# Side-chain requirements of a nanobody against ribosomal protein S8

The target was protein S8 of the 30S ribosomal subunit from Halobacteriales. Its site comprised the helical residues Gln52, Asp53, Asp73, Ala74, Ala77, Tyr78, Arg80, Ala81 and Asn82, and the loop residues Gly54, Val55 and Ser70, in the sequence: MDDQAIKNEIVYAMVRKRITGGNKKQVTTIVGMPLPSHLEGRGKALIDDLVQDGVVERYGGGHRANVRLSSLDAGVAYLRANDGEVPFGFE

The starting nanobody (VHH), numbered sequentially along its chain, was: QLQLVETGGGLVKPGGSLRLSCVVSGFKIGYFRMAWVRQAPGKELEWVSSISPVATSTYYEDSVKGRFTISTDNAKNTLYLQMSSLKPEDTAVYYCARPDSPNSRDPRLFDHWGQGTQVTVSS

Backbone model:
């Protein structure tokens, strides 16, 4: 699973679970949902790319930072632009 | 840190054309709905045009349809407004903004704005 596939899995899970608005989750929860345990470390590092792209927003610092999508629309646009699957019911 | 910077405004005669640019840093514009908003002297903010994420759809308020074109260049992270057939009533400060979906047409609900660029249409 390459880096883009890992990022797509993370964004897919966040869209499907509607992790946006007031719904924020710890980084560890976010990467643990879609990824096998041996990829969770890489997944945590790739959150930084998603934040740099503006698709994910980080709240708080350190190992307990929480994240959410900037919006569901941004998450869906990310998946479409990067050949990821879009969760059923989100267009 | 998010930054939106508009350029390209100026003084132009009626019937003239201008191209506004908005250079964005801090996020990739292709993943977001983007908008142009204007404010004429003494008037409220008025939504002008929006472009959907990945540039699949464009939307215009009725008075600018056929005269204005919104577009993006994702490689330059830049939003454009091509304005033609300009009228004195188009005189306003034009702002680049990122709507805070889902009401993409109410500027009072937008949370990221540029500083604006003045467009003056006068004889």
């Amino acid at each position: 699973m390459d880096d883009q596939a890992i990022k797509n899995e993370i964004v897919y899970a966040m869209v499907r679970k509607r992790i946006t608005g007031g719904n924020k989750k710890q980084v560890t929860t976010i990467v643990g949902m879609p990824l096998p345990s041996h990829l969770e470390g890489r997944g945590k590092a790739l959150i930084d790319d998603l934040v740099q792209d503006g698709v994910v927003e980080r709240y708080g610092g350190g190992h307990r930072a929480n994240v959410r999508l900037s919006s569901l629309d941004a998450g869906v646009a990310y998946l479409r632009a990067n050949d990821g699957e879009v969760p059923f019911g989100f267009e | 840190q998010l930054q939106l910077v508009e350029t390209g405004g100026g003084l132009v005669k009626p019937g003239g054309s201008l191209r506004l640019s908005c250079v964005v840093s801090g996020f990739k514009i292709g993943y977001f709905r983007m908008a142009w908003v204007r404010q004429a002297p003494g008037k409220e903010l008025e939504w002008v045009s929006s472009i959907s994420p990945v540039a699949t759809s464009t939307y215009y308020e009725d008075s600018v349809k056929g005269r204005f074109t919104i577009s993006t260049d994702n490689a330059k992270n830049t939003l454009y407004l091509q304005m033609s057939s300009l009228k004195p009533e188009d005189t306003a400060v034009y702002y680049c903004a990122r709507p805070d979906s889902p009401n993409s047409r109410d500027p009072r609900l937008f949370d990221h704005w540029g500083q604006g660029t003045q467009v003056t249409v006068s004889s």

All structures and changes in binding came from computation, not experiment.

## The CDR1 contact patch

The first candidate combined Y31I, F32L and P53W. In the starting design, binder Tyr31 lay against target Asp53, Val55 and Tyr78 and hydrogen-bonded to Asn82. Binder Phe32 rested on target Gly54, Ser70 and Ala74, while Pro53 of CDR2 grazed target Ala77. Predicted affinity fell. The complex could not be modelled reliably, and no single edit could be blamed.

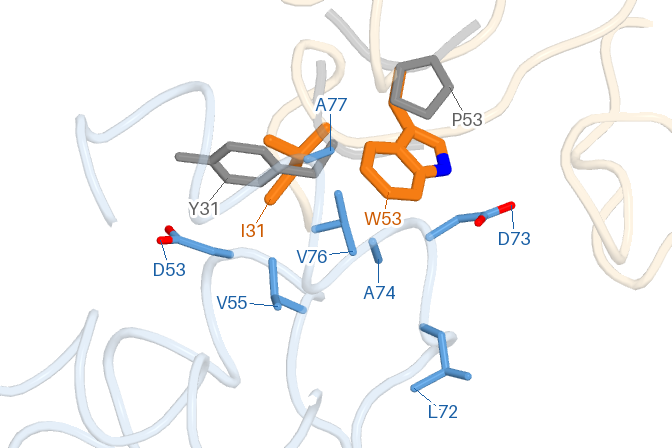
Y31I and P53W overlaid on the earlier pose near target Asp53, Val55 and Ala77, with old side chains gray, new ones orange and target residues blue. These views use one predicted model apiece and draw its polar contacts as dashes; the description keeps to bonds found in a majority of the models.

The next candidate paired F32Y, at the ring covering target Gly54, Ser70 and Ala74, with P107V, at a CDR3 position without stable contact. Predicted binding was weaker than for the start, and no dependable pose emerged. The added hydroxyl may have suited the site poorly, or losing the proline may have altered CDR3.

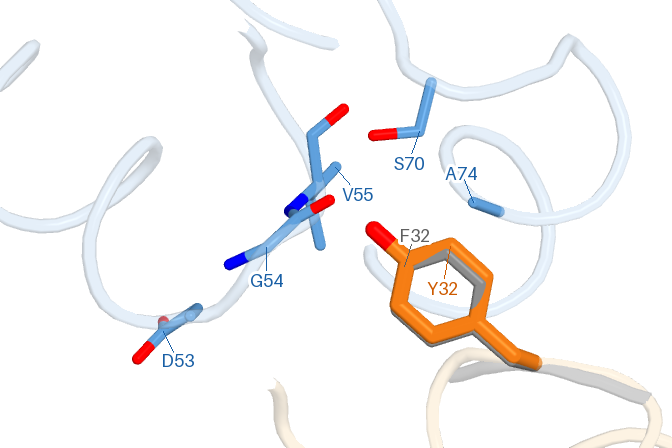
F32Y overlaid on the earlier pose, with target Gly54, Ser70 and Ala74.

F27N, Y31I and V54F together replaced the hydrogen-bonding tyrosine and two peripheral residues: Phe27, which brushed target Gln52, Asp53 and Gly54, and Val54, which just reached target Ala77. The combination was predicted to be deleterious. Its placement was uncertain, leaving the cause unresolved.

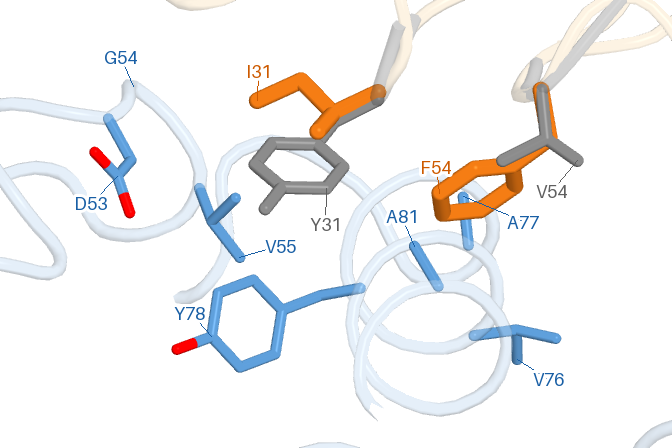
Y31I and V54F superimposed on the earlier pose, near target Val55, Ala77 and Tyr78.

Y31T alone removed the ring lying against target Asp53, Val55 and Tyr78. Predicted affinity was lower, and no reliable pose was obtained. Threonine retains a hydroxyl, but was probably too short to cover this surface and reach target Asn82.

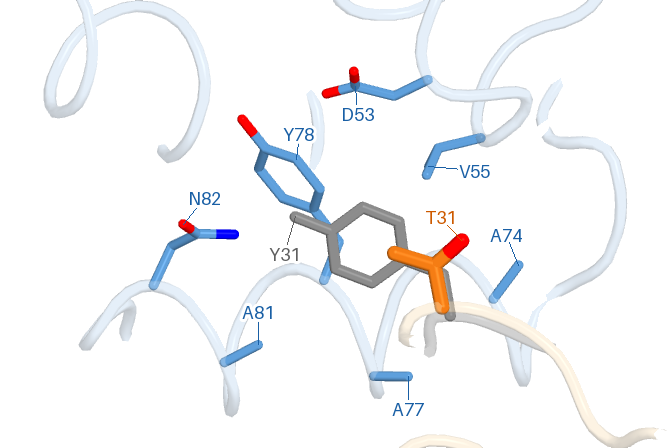
Y31T overlaid on the earlier pose, with target Val55, Tyr78 and Asn82.

K28P replaced a lysine that engaged target Asp53 through packing, a salt bridge and a hydrogen bond between backbones. Predicted binding weakened, so the start remained the running best. The pose was uncertain, but proline has neither a positive charge nor a backbone NH, and either lack could plausibly have loosened this pairing.

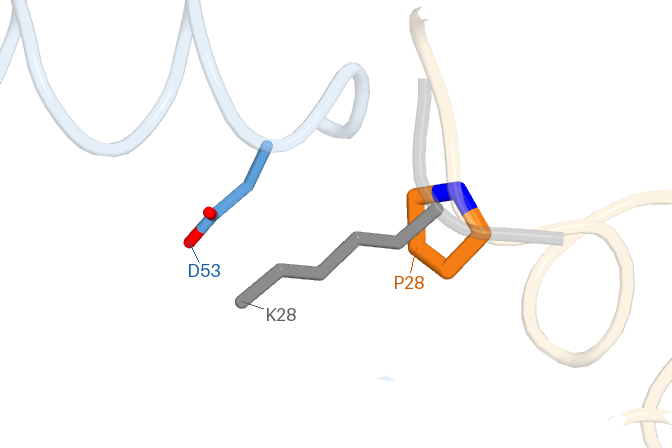
K28P beside target Asp53.

## CDR2 and the interface rim

V54L lengthened the CDR2 side chain that had only grazed target Ala77. Predicted affinity rose sharply, and this candidate became the running best. Leu54 now packed against Ala77. Alanine leaves room on a helix face, and the extra reach of leucine probably filled it with nonpolar contact.

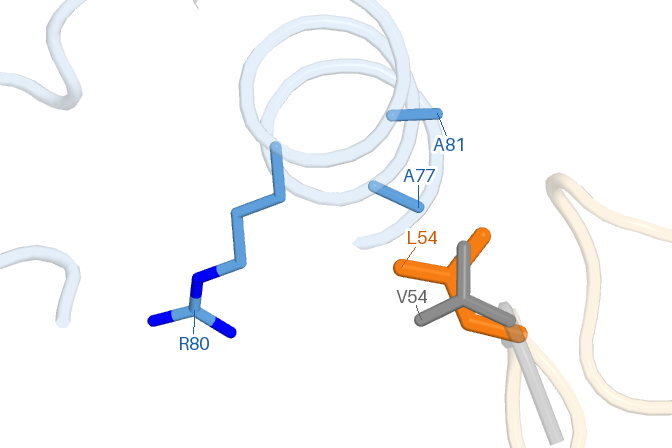
V54L with target Ala77, Arg80 and Ala81.

On that background, G30E in CDR1 and D111Q in CDR3 changed two residues without persistent target contacts. The pair was predicted to be beneficial and was carried forward. Binder Glu30 lightly touched target Ala81, while Gln111 remained unengaged. So marginal a contact did not explain the gain.

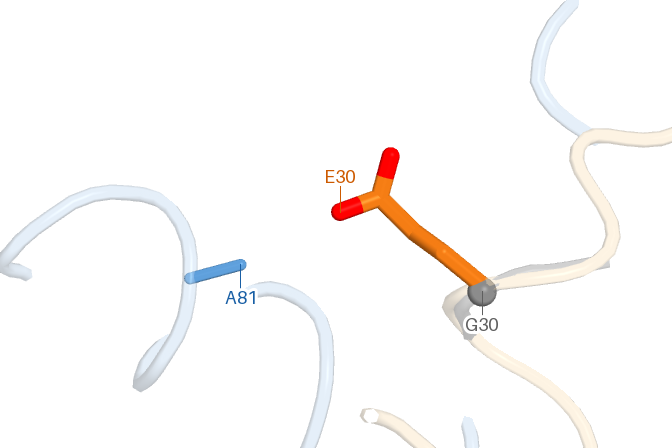
G30E near target Ala81.

The following candidate carried E30T, R33S and N103E. Binder Glu30 had brushed target Ala81, binder Arg33 had brushed target Asp73, and Asn103 of CDR3 had no stable partner. Predicted affinity was higher, and all three edits entered the running best. None of the new residues held a target contact, and binder Pro102 lost its packing on Asp73, so the contacts offered no clear reason.

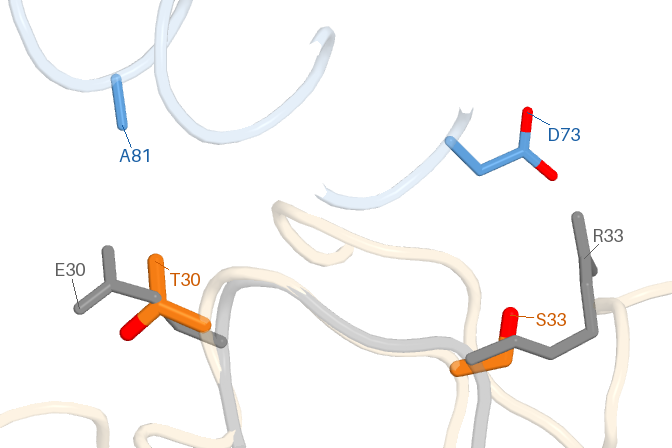
E30T and R33S with target Asp73 and Ala81.

## The surface around target Val55 and Ala77

F27K, Y31F and L54V were then applied together. In the running best, Phe27 still skimmed target Gln52, Asp53 and Gly54. Binder Tyr31 had added target Ala77 and Ala81 to its original partners, and binder Leu54 lay against target Ala77 and Arg80. Predicted binding was much weaker, with no trustworthy pose. Returning to valine undid a favorable edit, and phenylalanine could not hydrogen-bond to target Asn82, but the cost of each edit was not separable.

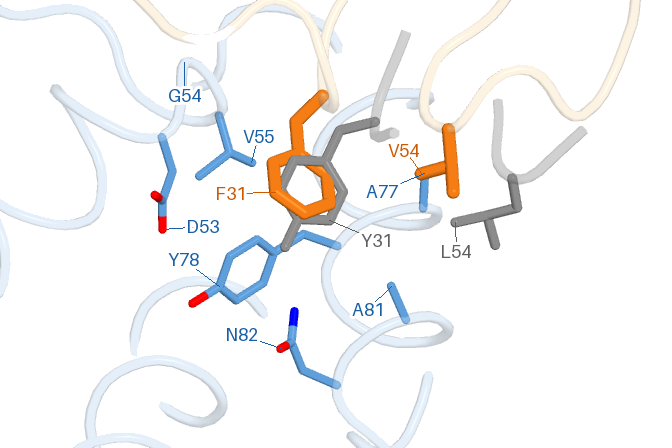
Y31F and L54V with target Ala77, Tyr78 and Asn82.

Y31K exchanged only the tyrosine, which spanned target Asp53, Val55, Ala77, Tyr78 and Ala81 and bonded to Asn82. Predicted affinity fell steeply, and the binder could not be placed with confidence. As with threonine, the likely problem was the loss of a broad ring with a polar tip. A positive charge near Asp53 apparently did not compensate.

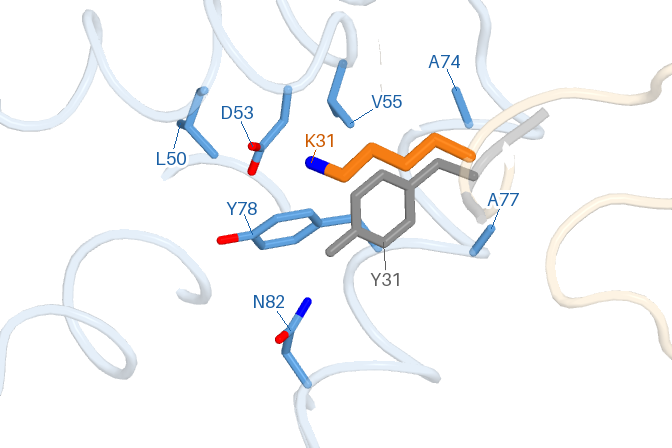
Y31K overlaid on the earlier pose, with target Asp53, Val55 and Tyr78.

K28N, Y31H and F32Y altered the lysine paired with target Asp53, the tyrosine bonded to target Asn82 and the phenylalanine over target Gly54. This set was predicted to be strongly deleterious and gave no reliable complex. Keeping rings at binder positions 31 and 32 was thus insufficient here. The lost charge, the shorter histidine and the added hydroxyl could each have contributed.

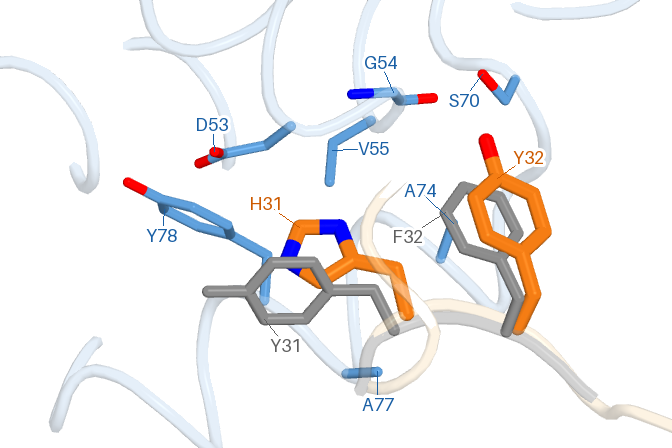
Y31H and F32Y superimposed on the earlier pose, near target Gly54, Val55 and Tyr78.

## CDR3 and the nonpolar contacts of CDR1 and CDR2

E103N restored the original residue at a CDR3 position with no lasting target contact. The edit was predicted to be neutral, and the running best kept Glu103. Asn103 likewise found no partner, although binder Pro102 regained its packing on target Asp73. Neither that contact nor the charge at position 103 seemed to matter much, suggesting that the earlier gain owed more to E30T, R33S or both.

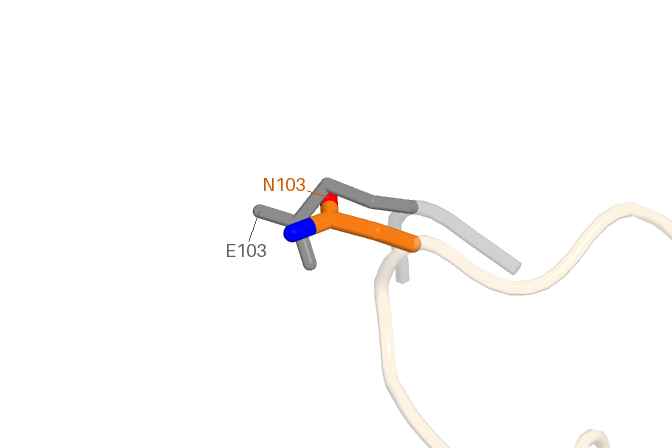
E103N, with no target residue near enough to be drawn.

F32L alone removed the ring seated on target Gly54, Ser70 and Ala74. Predicted affinity was far lower. Leu32 only skimmed those residues, and the disturbance spread: binder Lys28 lost its backbone hydrogen bond to target Asp53, Tyr31 its packing on target Val55, and Leu54 its packing on target Arg80. Binder Arg98 also came close to the like-charged target Arg68. The flat phenyl ring probably fitted this patch of small residues and positioned the neighboring contacts.

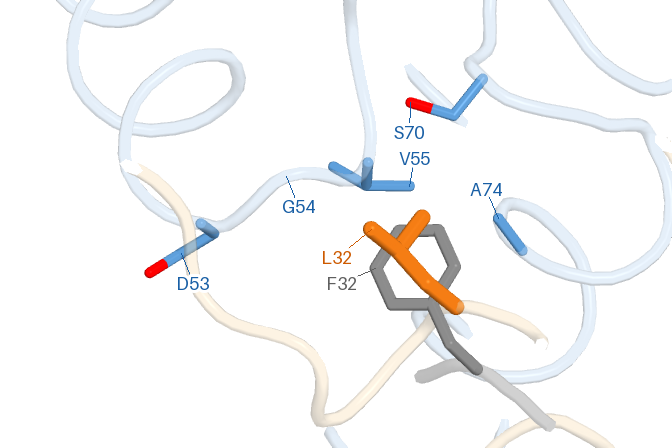
F32L with target Gly54, Ser70 and Ala74.

F27H and L54W changed the phenylalanine bordering target Gln52, Asp53 and Gly54 and the leucine resting on target Ala77 and Arg80. A large fall in predicted affinity followed, and no pose was well defined. Tryptophan may have been too bulky for the helix face, although an effect of His27 could not be excluded.

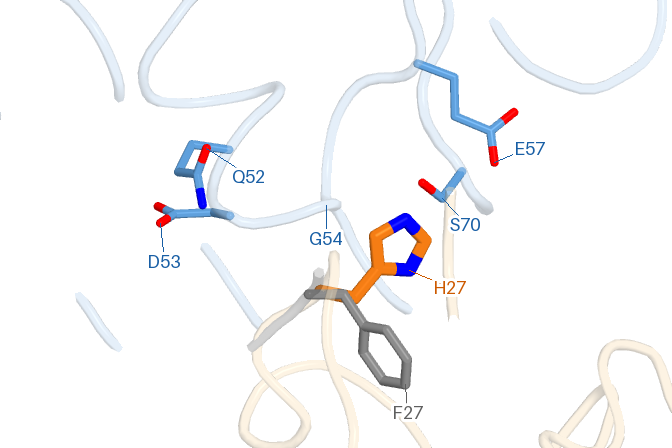
F27H near target Gln52, Asp53 and Gly54.

L54F replaced the same leucine, accompanied by R108E at a CDR3 residue that did not steadily touch the target. Predicted binding was far weaker. Phe54 packed against target Ala77 and Ala81 instead of Ala77 and Arg80, while Glu108 stayed unengaged. The ring may have fitted less well than leucine, but the charge reversal could also have acted indirectly.

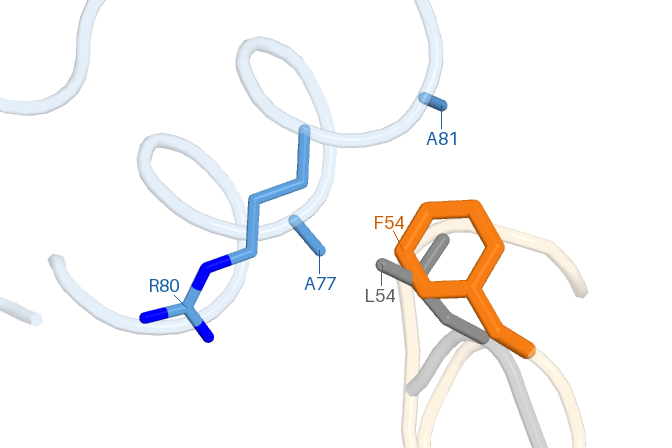
L54F with target Ala77, Arg80 and Ala81.

F27V, Y31P and F32L replaced three CDR1 aromatics, which had respectively grazed target Gln52 to Gly54, bridged target Val55 and the Tyr78 helix, and covered the patch at target Ser70. Predicted affinity dropped greatly, and no credible pose remained. This agreed with the cost of F32L alone and of the single edits at Tyr31. Proline may also have distorted the loop.

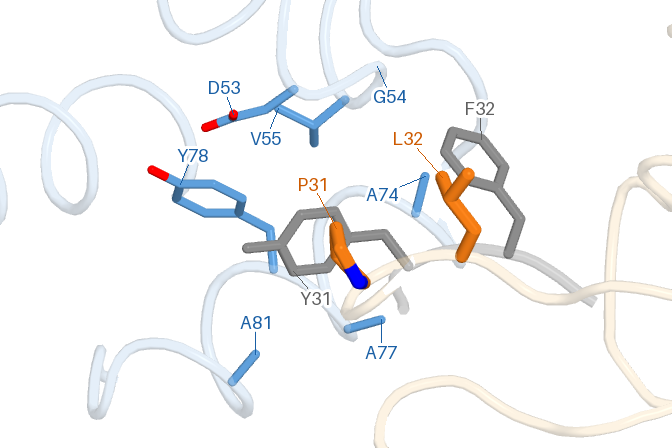
Y31P and F32L overlaid on the earlier pose, with target Gly54, Val55 and Tyr78.

## The interface as a whole

The best design overall was the candidate that introduced E30T, R33S and N103E. It differed from the start by G30T, R33S, V54L, N103E and D111Q, with a confidently modelled interface and far stronger predicted binding.

Its sequence was: QLQLVETGGGLVKPGGSLRLSCVVSGFKITYFSMAWVRQAPGKELEWVSSISPLATSTYYEDSVKGRFTISTDNAKNTLYLQMSSLKPEDTAVYYCARPDSPESRDPRLFQHWGQGTQVTVSS

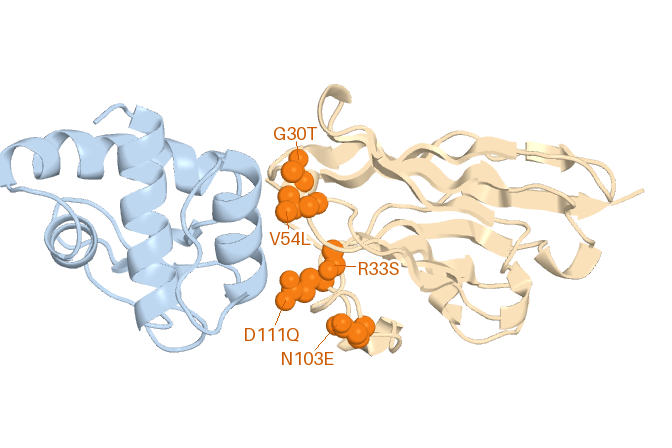
The final complex, with the target pale blue, the binder pale orange and side chains differing from the start as orange spheres.

The predictions favored an interface carried by four binder positions. Lys28 supplied a positive charge and a backbone hydrogen bond to target Asp53, although only proline was tested there in isolation. Tyr31 laid a broad ring across target Val55 and the adjacent helix, with a hydrogen bond to Asn82. Phe32 provided a flat, nonpolar ring over target Gly54, Ser70 and Ala74. Leu54 gave a medium-sized aliphatic contact with target Ala77 and Arg80.

The predictions disfavored proline at position 28, replacement of Tyr31, leucine at 32 and the shorter valine at 54. Tyrosine at 32 and aromatic residues at 54 also fared poorly, though only ever alongside other edits. Binder positions 30, 33, 103 and 111 accepted polar replacements and appeared to be the safer places for variation.